# Fitting a minibinder to the aromatic and charged face of a CHC2 zinc finger protein

Aromatic rings favor close cover, while charged side chains resist burial without a partner. A binder had to satisfy both at this site on the CHC2 zinc finger domain-containing protein from an uncultured Schaedlerella sp., where exposed rings lay among lysines, arginines and glutamates. All structures and binding outcomes described here came from computational prediction, not from experiment.

Target sequence (possibly one domain of the protein): MFIPPFSIADVADLLAIQRLQNDSSGSFPVVCPFCGDRRGKMNFCVWKDGEIKNTYHCYDCGAQGNMLQLYAELNGLSGEKRYKNAYWKIMRRLETVQKNALPISM

Starting 72-residue minibinder: QSKKRIKYLIEELKKHEKEAEEIYEKLKKIVEKGMNLDKIEKLVDESFSDDLPEMVIYILTEIEEAVIKAKQ

In silico complex, binder last:
């Protein structure tokens, strides 16, 4: 089975989306990047019931979607290839973060 | 190794046949005729749209990456 090489948790970290709690049973609440809700109404779901989801849904403003929609909306990507471009940009940025996240050298 | 990954990704695309059947069948024909990488790349690029399901977009993009690596 094909599994995406990153999760919505990785995208949240890449976009500096503030978590309100750590991941619990495959999901976690965040500060909503669309409406600013801080009461835990925006939920990021990595997996549920043994299935990979990688979805968001804000119960305050109604914003919802998948990882590519999240990235595209917050970065102003448009056009028929916006989701392909979102995927490539996420991959390239995650590669850069991994290079720069090396442990502090002694 | 790259060509093996391309075959794998094409077979994973079949699992989404409701949304990607035409794309899958065209890719399989290219593989059967000798896996011309330029034809795979062109077909994948032409298949992208904002109406594709998320998983199809992931798999097509991974095929495109695997083609780039296979040409190195």

The binder's fourth helix ran across target F2, P4, L68, Y87 and W88. Its first helix reached the target's N-terminus, and the loop holding binder D50 met target E80, R82 and Y83. Each mutant was built from and compared with the incumbent, the leading design at that point.

## 1. L9F, E12K, I57A and E65R

Together, L9F, E12K, I57A and E65R produced a large predicted loss. Binder L9 and E12 had met target F2, I57 had rested against target L68 and Y83, and E65 against target W88. The mutant could not be placed reliably, so the responsible substitution remained unknown.

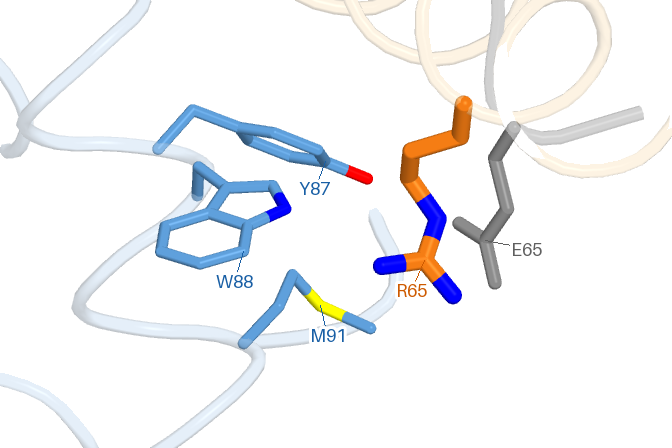
E65R beside target Y87, W88 and M91, with the old side chain gray, the new one orange and target residues blue. These views use one predicted model apiece and draw its polar contacts as dashes; the text counts only contacts that most of the models share.

## 2. K7E and D50N

With K7E and D50N, predicted binding was essentially unchanged. Binder position 7 lay outside the interface. In the loop, N50 gave up the aspartate's salt bridge to target R82 but hydrogen-bonded to the target backbone at G79, E80, R82 and Y83, apparently an even trade. The starting design remained the incumbent.

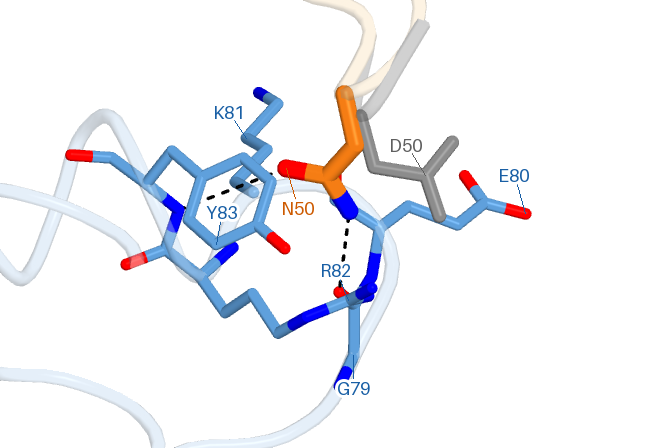
D50N with the target stretch from G79 to Y83.

## 3. M55E and E62G

The mutant carrying M55E and E62G was a poorer predicted binder. M55 had covered target F2 and P4, whereas glutamate only grazed target M1 and F2. Glycine removed E62's contact with target F2 and its hydrogen bond to target Y87. A charge beside a nonpolar patch and a glycine within a helix were both plausible liabilities.

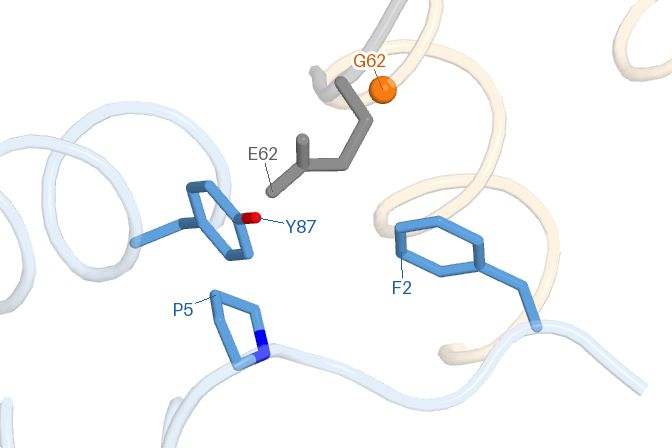
E62G with target F2, P5 and Y87.

## 4. Y8W, L9N, D50S and E64Q

Combining Y8W, L9N, D50S and E64Q gave a design that underperformed in silico. Binder Y8 and L9 had engaged the target's N-terminus, while D50 and E64 had paired with target R82 and K84. Neutral replacements could not preserve those salt bridges, but without a trustworthy model of the complex, the cause stayed open.

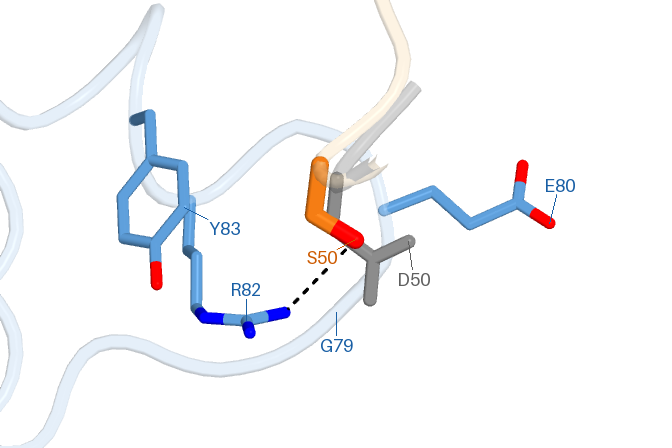
D50S with target G79, E80, R82 and Y83.

## 5. K7E, M35I, D50N and M55Y

K7E, M35I, D50N and M55Y yielded a predicted gain, and this mutant became the incumbent. Binder positions 7 and 35 made no lasting contact with the target, and N50 again bonded to its backbone. Y55 took methionine's place against target F2 and P4, where a ring could suit both phenylalanine and proline. Since K7E with D50N had been neutral, M55Y was the likeliest contributor, though it was not separated from M35I.

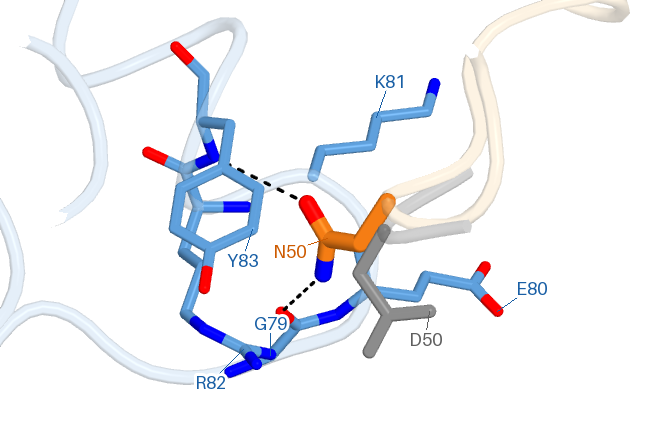
D50N alongside target G79, E80, K81, R82 and Y83.

## 6. E54N

On its own, E54N caused a large predicted loss. Both side chains, in the binder's fourth helix, touched target N66, so the local contacts explained little. Nearby, binder D45 and F48 lost contacts with target K81, and N50 lost its bond to the backbone of target R82. The shorter, neutral residue may have unsettled that region.

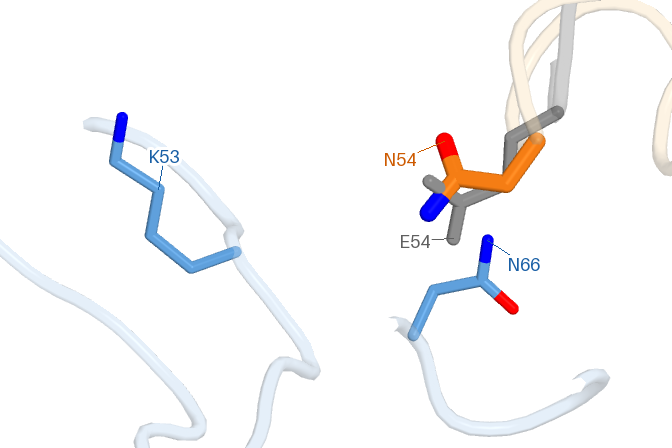
E54N with target K53 and N66.

## 7. K39E and N50D

The pair K39E and N50D made no appreciable difference in silico, and the incumbent stayed. Binder position 39, in the third helix, pointed to no target partner. D50 recovered the salt bridge to target R82 at the expense of asparagine's backbone hydrogen bonds, again suggesting that either arrangement served.

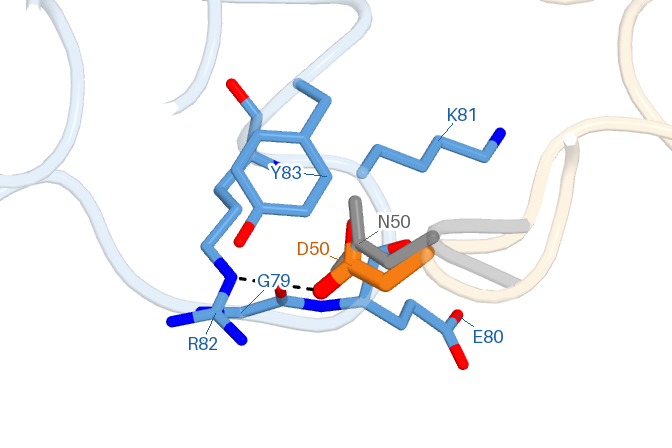
N50D with target residues G79 through Y83.

## 8. Y8R, Y58V, E62S and E64D

Introducing Y8R, Y58V, E62S and E64D made a much poorer predicted binder. Y8 had only brushed the target, but Y58 had spanned target F2, P4, L68 and Y87, E62 had bonded to target Y87, and E64 to target K84. Shortening these helix residues probably stripped the interface, although no dependable bound structure emerged to confirm it.

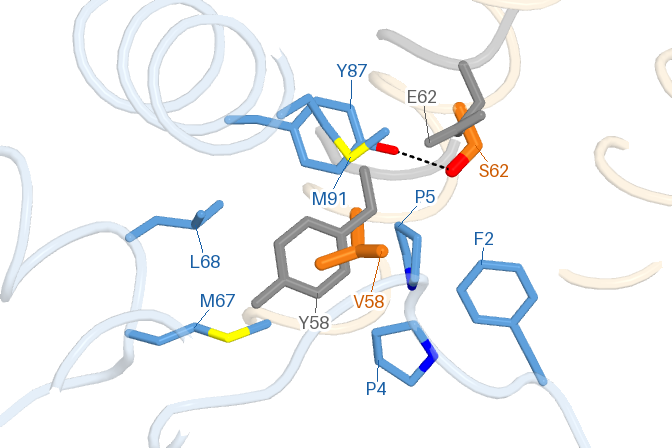
Y58V and E62S with target F2, P4, P5, M67, L68, Y87 and M91.

## 9. Y58V and I59V

The Y58V and I59V mutant underperformed badly in silico. V59 still touched target F2, as isoleucine had. V58 kept target F2 and Y87 but no longer reached P4 or L68, and binder Y55 also slipped off target P4. Valine seemed too small for the tyrosine's space, though adjacent β-branched residues might also have weakened the helix.

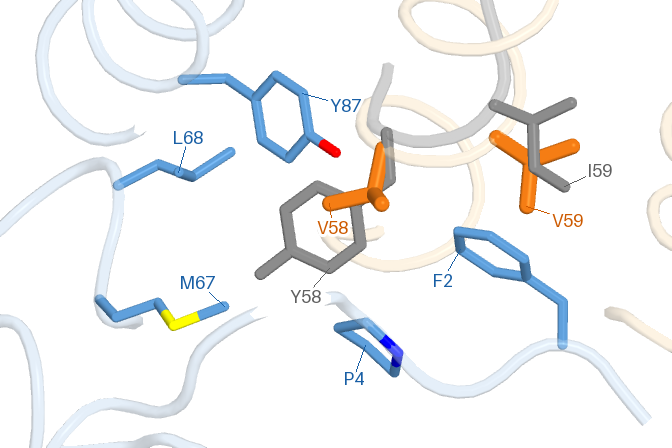
Y58V and I59V with target F2, P4, M67, L68 and Y87.

## 10. I10F and E64L

I10F with E64L gave a better predicted binder, and both were carried forward. Position 10, in the binder's first helix, stayed clear of the target. L64 exchanged the salt bridge to target K84 for nonpolar contact with target W88, and binder T61 and I68 also settled against that indole. Better cover of the tryptophan was a plausible explanation, but I10F could have helped indirectly.

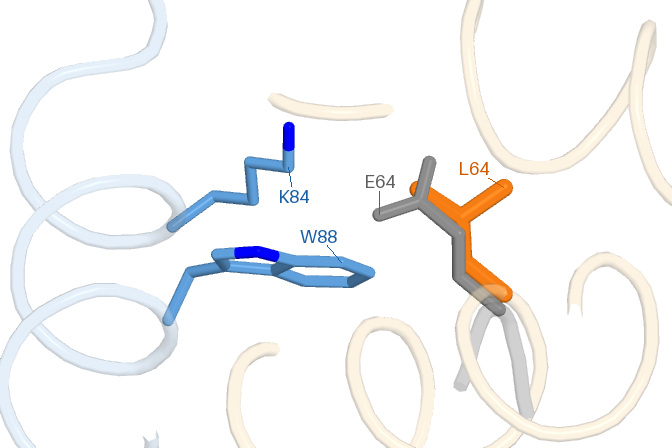
E64L with target K84 and W88.

## 11. Y55M

The reversion Y55M brought a large predicted loss. Methionine still met target F2 and P4 and even added target I52, so local contacts alone did not explain it. Farther away, binder D45 and F48 lost contacts with target K81. The flat, rigid ring may have seated the binder better than a flexible chain, and this isolated change supported its role in mutant 5.

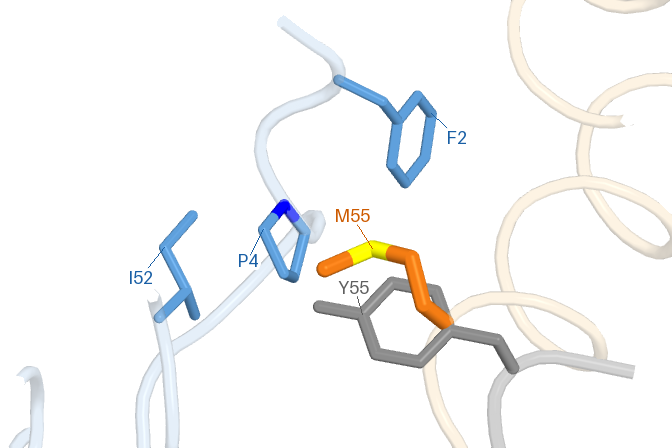
Y55M with target F2, P4 and I52.

## 12. E65R

With E65R alone, the mutant outperformed the incumbent in silico and replaced it. E65 had paired with target R92 but sat close to the like charge of target E95. Arginine formed a salt bridge with that glutamate and lay against target W88 and M91, apparently turning repulsion into attraction while adding cover. The same substitution had appeared in mutant 1, a reminder that a group's result does not judge each member.

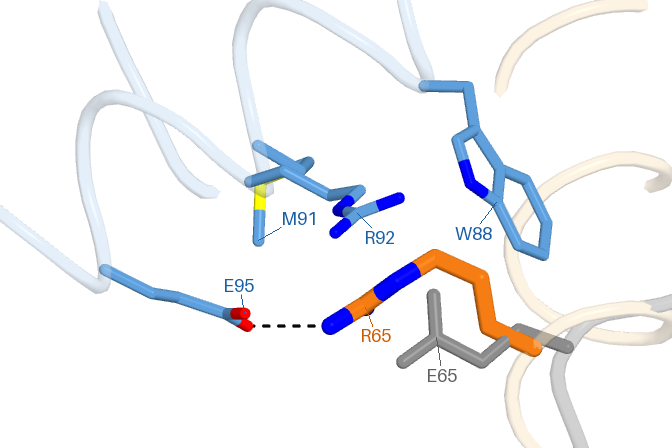
E65R with target W88, M91, R92 and E95.

## 13. F48I, N50S, E54D and Y58F

A large predicted loss followed F48I, N50S, E54D and Y58F. In the binder's loop, I48 kept target K84 but met K81 only through a backbone hydrogen bond, and S50 lost the backbone bonds to target G79 and R82. D54 and F58 retained their predecessors' partners. The shortening at position 54 echoed E54N, though no substitution could be singled out.

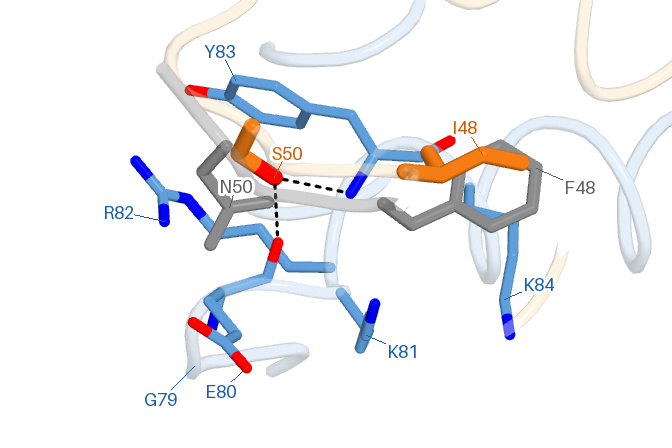
N50S and F48I with the target segment from G79 to K84.

## 14. E54L and L64I

E54L and L64I together made a far poorer predicted binder, with no credible bound arrangement. Leucine removed a polar group beside target N66, and isoleucine put a β-branch where L64 had touched target W88. Either could have mattered.

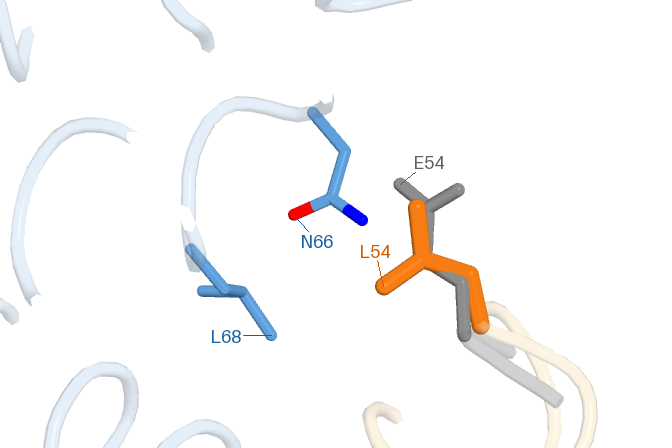
E54L with target N66 and L68.

## 15. Y8K and R65K

The mutant with Y8K and R65K underperformed by a wide margin in silico. K8 lost the tyrosine's marginal contact with the target's N-terminus, and binder E12 came away from target M1. K65 stayed against target W88 but lost M91 and the salt bridge to E95. Both ends of the interface had thinned, leaving the blame uncertain.

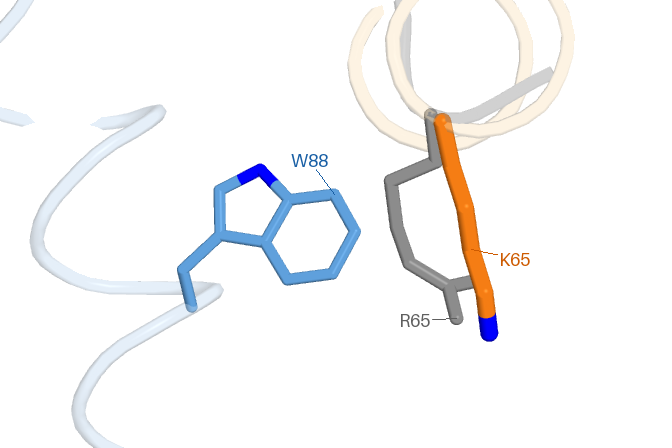
R65K beside target W88, with the old binder laid onto the new pose.

## 16. N50D, Y55N, L64E and R65E

N50D, Y55N, L64E and R65E amounted to a large predicted loss. Binder D50, E64 and E65 formed salt bridges with target R82, K84 and R92, respectively. However, N55 left target F2 and P4, and binder positions 61, 64 and 65 all let go of target W88. The ion pairs apparently could not compensate for uncovering those rings.

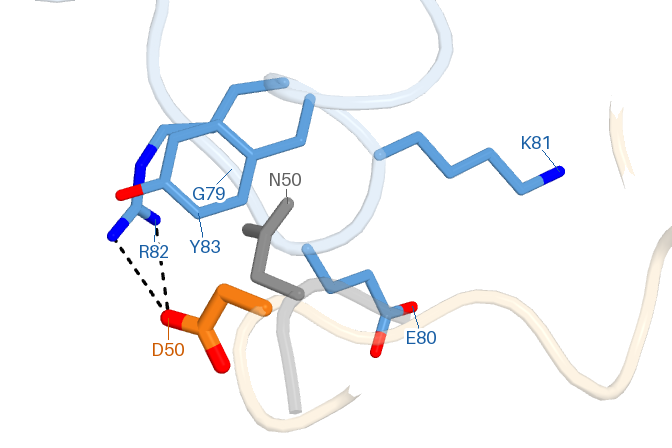
N50D with target G79, E80, K81, R82 and Y83.

## 17. N50D, Y55M, T61V and R65K

The combination of N50D, Y55M, T61V and R65K was a much poorer predicted binder. D50 again paired with target R82, and V61 added target K84 to the threonine's partners. This time K65 kept arginine's contacts, including target E95, so lysine could reach that charge. M55 lost target P4 and was the leading suspect, given mutant 11, though binder L64 also left target W88.

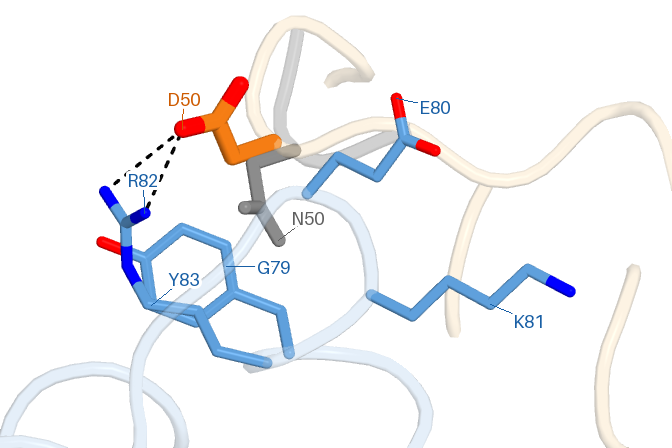
N50D next to the target stretch from G79 to Y83.

## 18. L64E and I68F

L64E with I68F delivered a predicted gain and became the incumbent. Binder E64 restored the salt bridge to target K84 while both touching and hydrogen-bonding to target W88. F68 replaced isoleucine against the same indole, and binder R65 extended to target Y87. With phenylalanine and arginine covering the tryptophan, leucine may have become dispensable, but the two substitutions were not tested separately here.

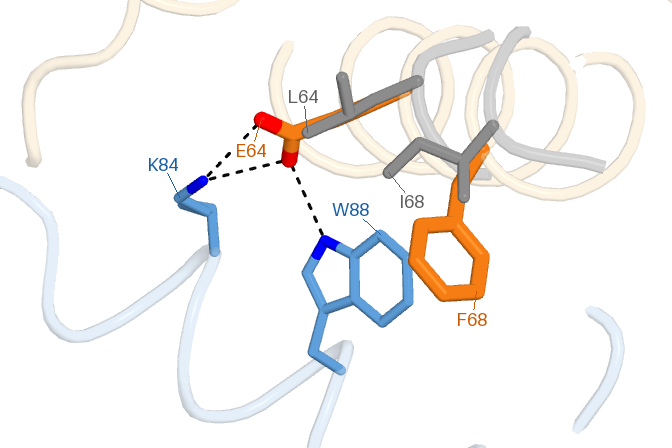
L64E and I68F with target K84 and W88.

## What this target wants from a binder

Mutant 18 was the best design overall, a far better predicted binder than the start, with a confidently modelled interface. It carried K7E, I10F, M35I, D50N, M55Y, E65R and I68F.

Final sequence: QSKKRIEYLFEELKKHEKEAEEIYEKLKKIVEKGINLDKIEKLVDESFSNDLPEYVIYILTEIERAVFKAKQ

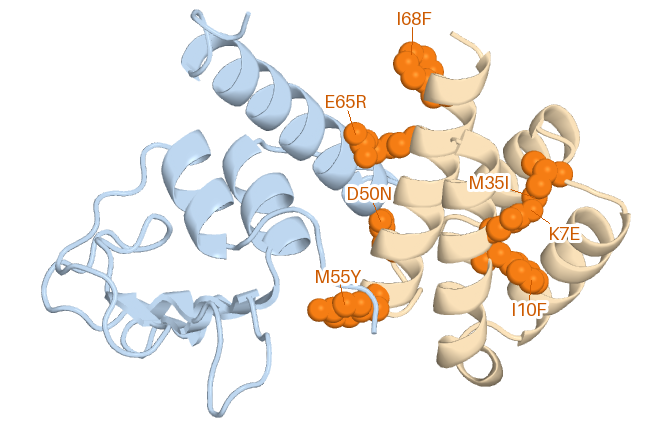
The final complex, with the target pale blue, the binder pale orange and side chains that differ from the start as orange spheres.

The predictions favored a helix that covered both aromatic regions of the target. Around target F2, P4 and Y87, that meant tyrosine at binder position 55 and, on less direct evidence, a large ring at 58, supported by I59 and E62. Around target W88, they favored arginine at binder position 65, paired with target E95, and F68 combined with E64, paired with target K84. Leucine at 64 had also served with different neighbors.

At the edge, the predictions favored glutamate at binder position 54 and accepted asparagine or aspartate at 50. The clearest choices to avoid were methionine at 55, asparagine at 54 and an acid at 65 facing target E95. Shrinking 58 or 62, or putting glutamate or asparagine at 55, also accompanied predicted losses, though only in combinations. Overall, the models favored salt bridges that came with cover of the target's rings.